Researcher: The target is a phospholipase D-like domain-containing protein from Gammaproteobacteria.

Target sequence: MAKFLNTSATNYFLEELIKNAKDRLVLISPFLKLNDRMRELLADKNRLKIDMRIVYGKSELAPEEMNWLKTQTYIRTSFCKNLHAKCYLNEEFCIITSLNLYEFSQINNNEMEVLINRNEDAELYKDTYEEAQRIIRISEEVNNSSPDIVSAKPE

Starting minibinder: GEDVSGLTEAQLNSRFAVQLAKAMKFAMKHGIAPNDPRVKRKAEERLANFPPKYLELAMEFLEMAMQ

Structure prediction before any mutation:
């Protein structure tokens, strides 16, 4: 069943959502700043070749942030103008939260989220997934990790 | 409004979570801030039959999600 949580548990559920992703990971957050812990989690998923999409909309990316993201060939990063959504999902769970991604691991006493389990709330998960995909479609890729286009043979 | 009479606390929590997620989905779909009056109005409609504290929680969430 979907759960409303009004506790300091958001960091735990977000970490578990990332660590347990087996097929795909979508992180939608208006402000994007990746601390060392988040980079570690994402790098682990990148080594496992998990399809990952990050969408941001309000922060400028520092050159070091962009350069790090470019090293992660399974992460596609996109910019969405006027983004307000804070939504994190894998193939089994979705989190809709009051917190931006950069607030992960910060001390914050005002955390609220909705946790959605696909197996228990399939329609709500599907609806949320579809809105996340729509946001991705209207966004502009800024870290295109397309495979070796230069070496691709013409067909 | 959703009928919430006779629900346990856990069932009420789950029903509230669903309605809050739908309000956030509406904001996502229309590309508007979570604290936009249109989002708040949808939340009010969805929570009309809930105990008043749930509407207060929803309004707090929508304001926090704007930040």
């Amino acid at each position: 069943m979907a759960k409303f949580l009004n506790t300091s548990a958001t960091n735990y559920f977000l970490e578990e959502l990332i660590k347990n992703a087996k097929d795909r990971l979508v992180l939608i957050s208006p402000f994007l700043k990746l601390n060392d812990r988040m980079r570690e989690l994402l790098a682990d998923k990148n080594r496992l070749k998990i399809d990952m999409r990050i969408v941001y909309g309000k922060s400028e990316l520092a050159p070091e942030e962009m350069n790090w993201l470019k090293t992660q060939t399974y992460i596609r990063t996109s910019f969405c103008k006027n983004l307000h959504a804070k939504c994190y999902l894998n193939e089994e769970f979705c989190i809709i939260t009051s917190l931006n991604l950069y607030e992960f691991s910060q001390i914050n006493n005002n955390e609220m989220e909705v946790l959605i389990n696909r197996n228990e709330d399939a329609e709500l998960y599907k609806d949320t997934y579809e809105e996340a995909q729509r946001i991705i479609r209207i966004s502009e890729e800024v870290n295109n990790s397309s495979p070796d286009i230069v070496s691709a043979k013409p067909e | 409004g959703e009928d919430v009479s006779g629900l346990t606390e856990a069932q009420l929590n789950s029903r509230f979570a669903v309605q809050l997620a739908k309000a956030m989905k509406f904001a996502m779909k229309h590309g508007i801030a979570p604290n936009d009056p249109r989002v708040k109005r949808k939340a009010e409609e969805r929570l009309a039959n809930f105990p008043p504290k749930y509407l207060e929680l929803a309004m707090e969430f929508l304001e926090m999600a704007m930040q």

Modeller: Every structure and binding outcome here is computed rather than measured.

Researcher: Binder K25, in helix 1, forms a salt bridge with target D127 and lies against E131. Does K25L reduce binding?

Modeller: No, it increases predicted binding, and K25L enters the parent sequence. Leucine rests against target D127, T128 and E131, while binder M24 gains contact with target A85. Close packing along this target helix seems worth more than the salt bridge.

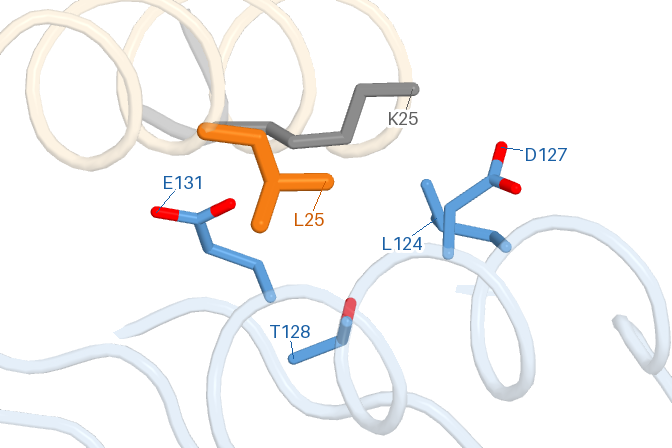
K25L beside target D127, T128 and E131, with the old side chain gray, the new one orange and target residues blue. Here and below, any dashes link polar atoms that lie close in one sampled model; some don't hold up in repeat predictions, and the text doesn't count them.

Researcher: Binder F61, in helix 3, touches target strand residues I96, T97, M112 and E113. Is the F61Y design a poorer binder than the parent sequence?

Modeller: No, it is modelled as equivalent, and F61 stays. Tyrosine keeps only target M112, so the contacts do not explain why it is tolerated.

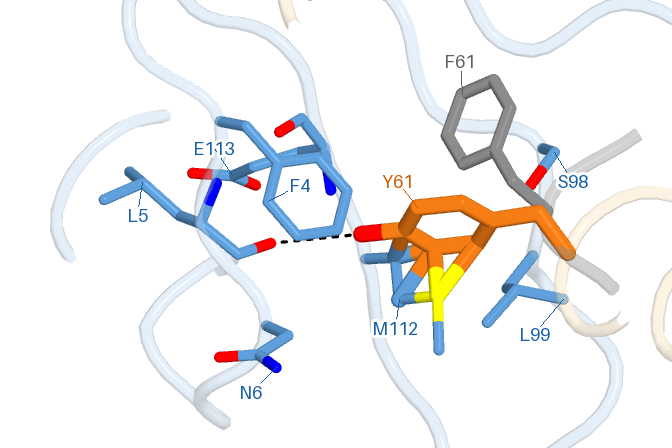
F61Y with target S98, M112 and E113.

Researcher: In helix 1, binder M28 touches target A85, E131 and I135, and its backbone hydrogen-bonds to R134. Does M28K compromise recognition?

Modeller: Yes, predicted recognition is compromised. Lysine keeps the other partners but loses target I135, probably because a charged tip suits that hydrophobic side chain poorly.

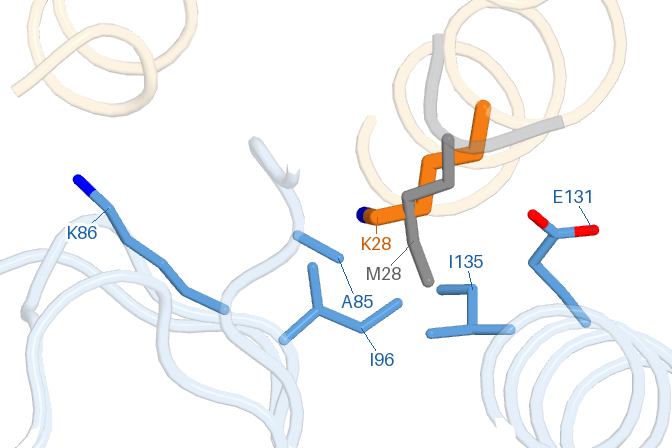
M28K with target A85, E131 and I135.

Researcher: Characterise the effect of F61V, which replaces the ring lying against target I96, T97, M112 and E113.

Modeller: Strongly unfavourable: predicted binding suffers greatly. Valine makes no lasting contact with the target and is probably too short to reach these strands.

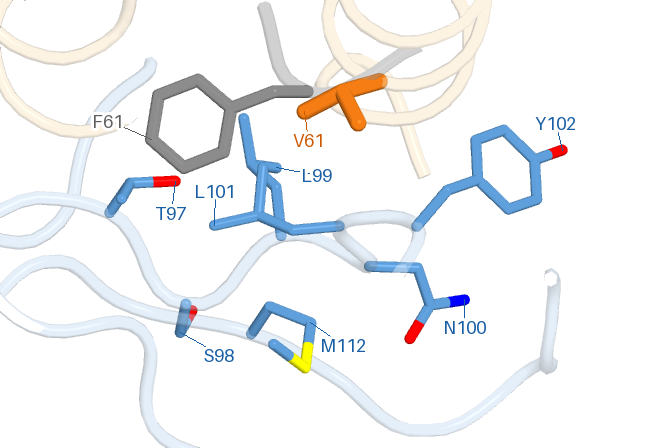
F61V with target T97, S98 and M112.

Researcher: Binder A21, in helix 1, sits against target L124. Verdict on A21R?

Modeller: Severely detrimental in the prediction. The design cannot be placed reliably on the target, so its contacts are unknown. A long, charged arginine plausibly cannot fit where a methyl group meets a hydrophobic surface.

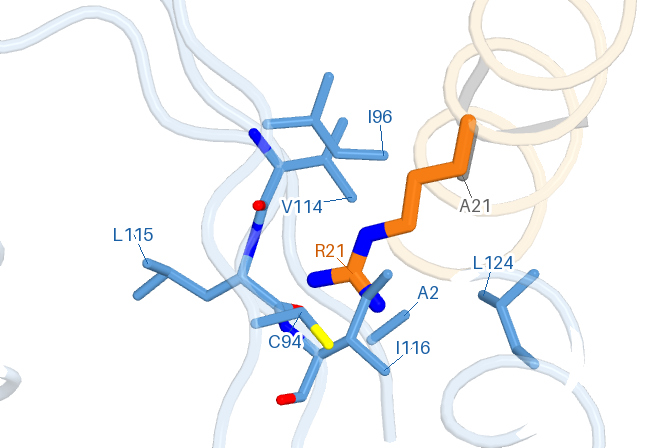
A21R laid onto the earlier design's pose, with target V114, I116 and L124.

Researcher: Its binder neighbour L20 touches target F4 and V114. Does L20Y confer improved recognition?

Modeller: No, modelled recognition worsens sharply. Tyrosine still meets both residues, but binder N13 loses its packing against target F4 and its hydrogen bond to that residue's backbone. The larger ring may push this part of the interface out of alignment.

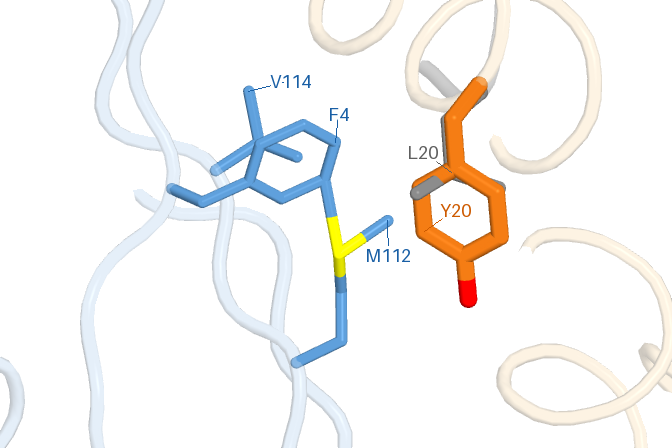
L20Y with target F4, M112 and V114.

Researcher: F61Q puts an amide where the ring meets target I96, T97, M112 and E113. Does it reduce binding?

Modeller: Yes, predicted binding falls steeply. Glutamine touches target F4 and M112 and hydrogen-bonds to the backbones of N110 and M112, but leaves I96, T97 and E113. Binder N13 also loses its hold on target F4. The new polar bonds apparently cannot replace a large hydrophobic surface.

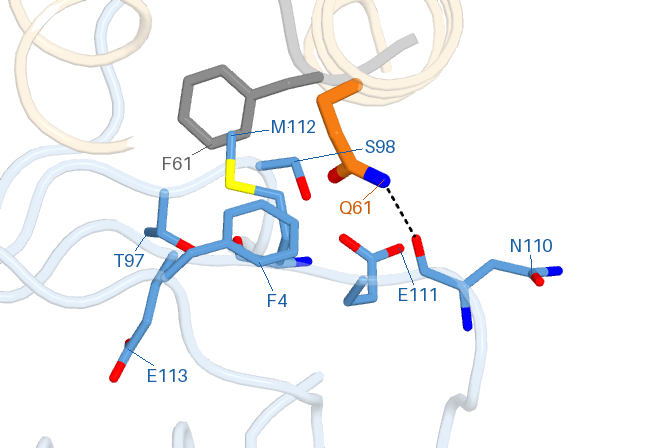
F61Q with target F4, N110 and M112.

Researcher: F61M offers those same four strand residues a flexible, sulfur-containing chain. Is this design a poorer binder than the parent sequence?

Modeller: No, it is predicted to be equivalent, so F61 remains. Methionine reaches target T97, M112 and E113, suggesting that length and nonpolar surface matter more here than aromaticity.

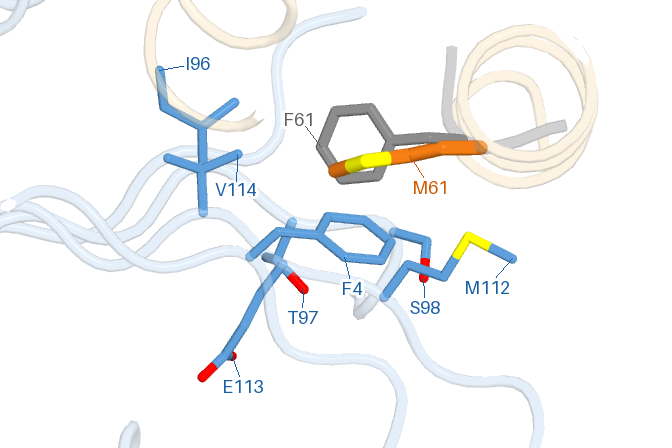
F61M with target T97, M112 and E113.

Researcher: Does F61R, which brings a positive charge to that ring's site on the target strands, compromise recognition?

Modeller: Yes, computed recognition is compromised. Arginine touches target N110 and M112 and hydrogen-bonds to the E111 backbone, giving up I96, T97 and E113. Binder N13 again parts from target F4. Arginine has the length, but its charged end seems to favour polar partners over the hydrophobic patch.

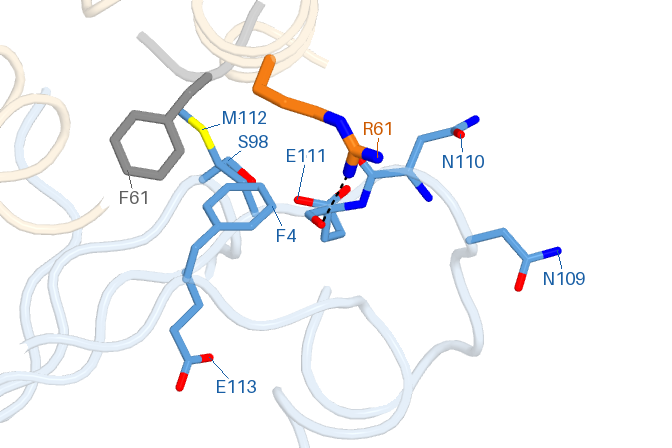
F61R with target N110, E111 and M112.

Researcher: Binder A65, in helix 3, makes only a hydrogen bond from its backbone to target K86. Characterise the effect of A65M.

Modeller: Favourable: predicted binding improves, and A65M joins K25L in the parent sequence. Methionine keeps that bond and settles against target K86, T97 and S98, probably filling space that alanine leaves empty. Among other shifts, the backbone of binder Q67 gains a hydrogen bond to target N100.

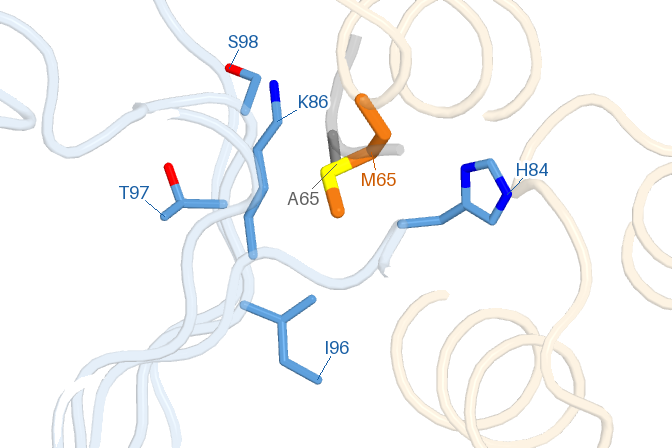
A65M with target K86, T97 and S98.

Researcher: Next along that helix, binder M66 only grazes target H84. Verdict on M66A?

Modeller: Neutral in the prediction, and it is not carried forward. Alanine has no persistent target contact. Although binder P34 and F61 also lose some packing, the methionine side chain appears to contribute little.

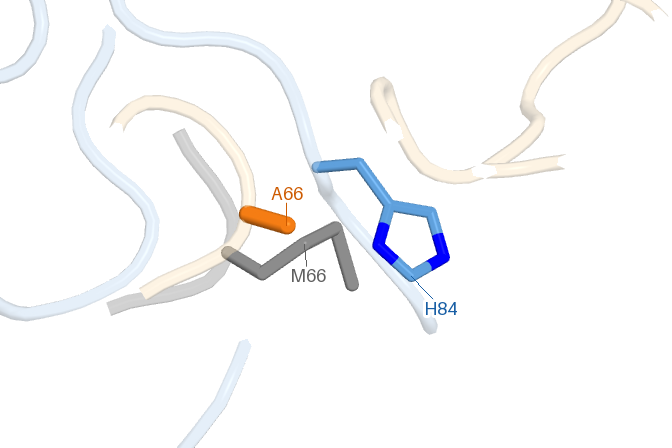
M66A with target H84.

Researcher: With M65 in place, binder F61 touches target I96, T97 and M112. Does F61Y confer improved recognition in this setting?

Modeller: No, predicted recognition is essentially unaffected, and F61 stays. Tyrosine now lies against target I96, M112 and E113 and hydrogen-bonds to the I96 backbone. That bond may merely repay the cost of taking the hydroxyl out of water.

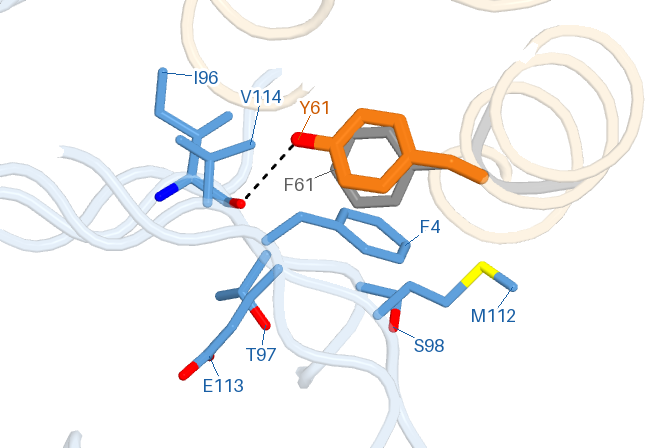
F61Y with target I96, M112 and E113.

Researcher: Binder M65 touches target K86, T97 and S98, with its backbone bonded to K86. Does M65W reduce binding?

Modeller: Yes, it reduces modelled binding. Tryptophan touches target A85, K86 and I96 and hydrogen-bonds to the T97 backbone, but binder positions 65 and 67 both lose their backbone bonds to target K86. The bulky, rigid ring probably displaces the end of the binder.

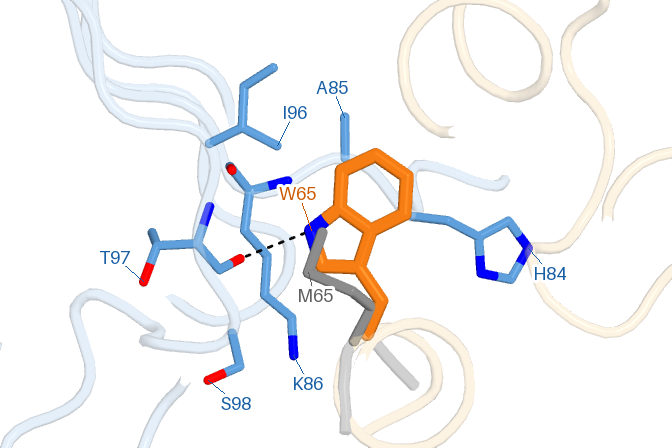
M65W with target A85, K86, I96 and T97.

Researcher: Binder K29, in helix 1, leans on target E131. Is the K29R design a poorer binder than the parent sequence?

Modeller: No, it is expected to bind about as well, and K29 is retained. Arginine adds a salt bridge with target E131 and a hydrogen bond from its backbone to R134. Competition from water may limit what these are worth.

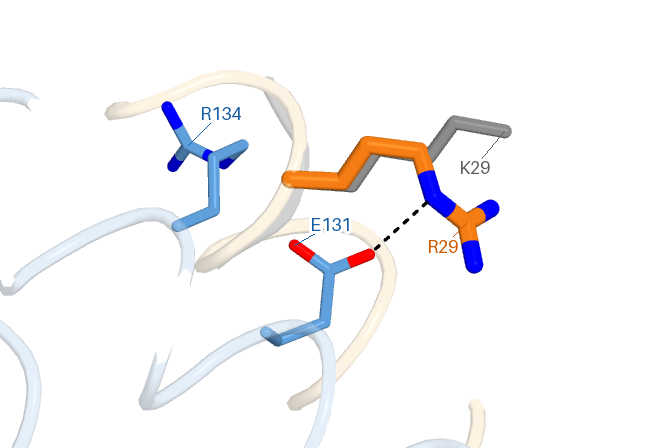
K29R with target E131 and R134.

Researcher: The binder's terminal residue, Q67, hydrogen-bonds through its backbone to target K86 and N100. Does Q67Y compromise recognition?

Modeller: No, modelled recognition holds, and Q67 stays. Tyrosine keeps both bonds, and since they come from the main chain, the side chain probably matters little.

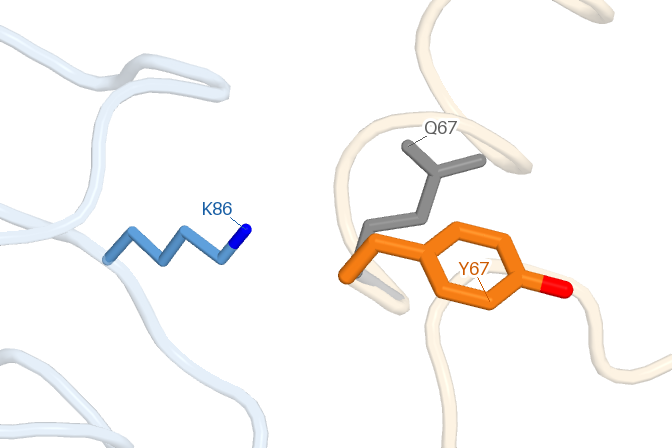
Q67Y with target K86.

Researcher: Characterise the effect of L20I, which moves the branch point of the side chain touching target F4 and V114.

Modeller: Neutral: predicted binding is about the same, so L20 remains. Isoleucine only brushes those residues, while binder F61 gains target F4 and E113 and loses I96. Its similar size and chemistry may let neighbouring side chains compensate.

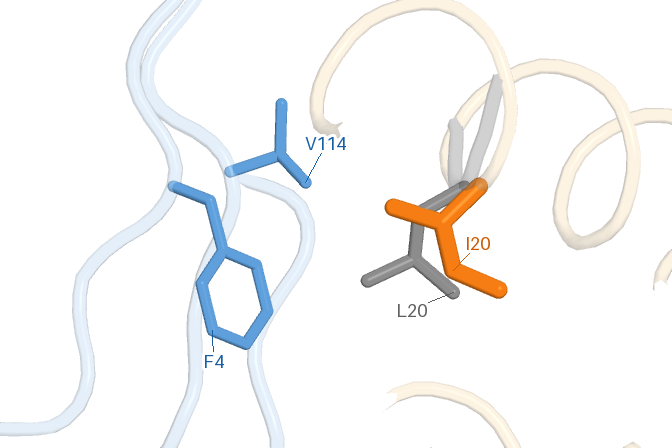
L20I with target F4 and V114.

Researcher: Which design is best overall?

Modeller: K25L/A65M, which is predicted to bind far better than the start and has a confidently modelled interface.

Its sequence: GEDVSGLTEAQLNSRFAVQLAKAMLFAMKHGIAPNDPRVKRKAEERLANFPPKYLELAMEFLEMMMQ

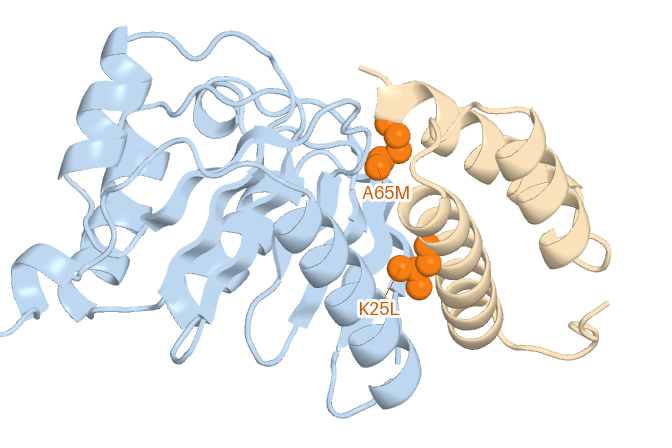
The whole final complex, with the target pale blue, the binder pale orange and the K25L/A65M side chains as orange spheres.

Researcher: What does this target want from a binder?

Modeller: The predictions favour well-fitted hydrophobic side chains on helices 1 and 3. In helix 1, binder N13, F16, A17 and L20 gather around target F4, with leucine or isoleucine suiting position 20. Binder position 21 favours a small alanine against target L124, position 25 leucine over lysine along target D127, T128 and E131, and position 28 methionine beside target A85.

In helix 3, binder position 61 needs a long, largely nonpolar side chain near target M112, with phenylalanine, tyrosine and methionine all serving. Position 65 favours methionine against target K86, T97 and S98, with the nearby backbone bonds to target K86 preserved. Binder positions 29, 66 and 67 tolerate the edits tried, without gain.

The predictions argue against arginine at binder position 21, oversized rings at 20 and 65, lysine at 28, and short or strongly polar residues at 61. Extra hydrogen bonds or salt bridges alone are no assurance of better predicted binding.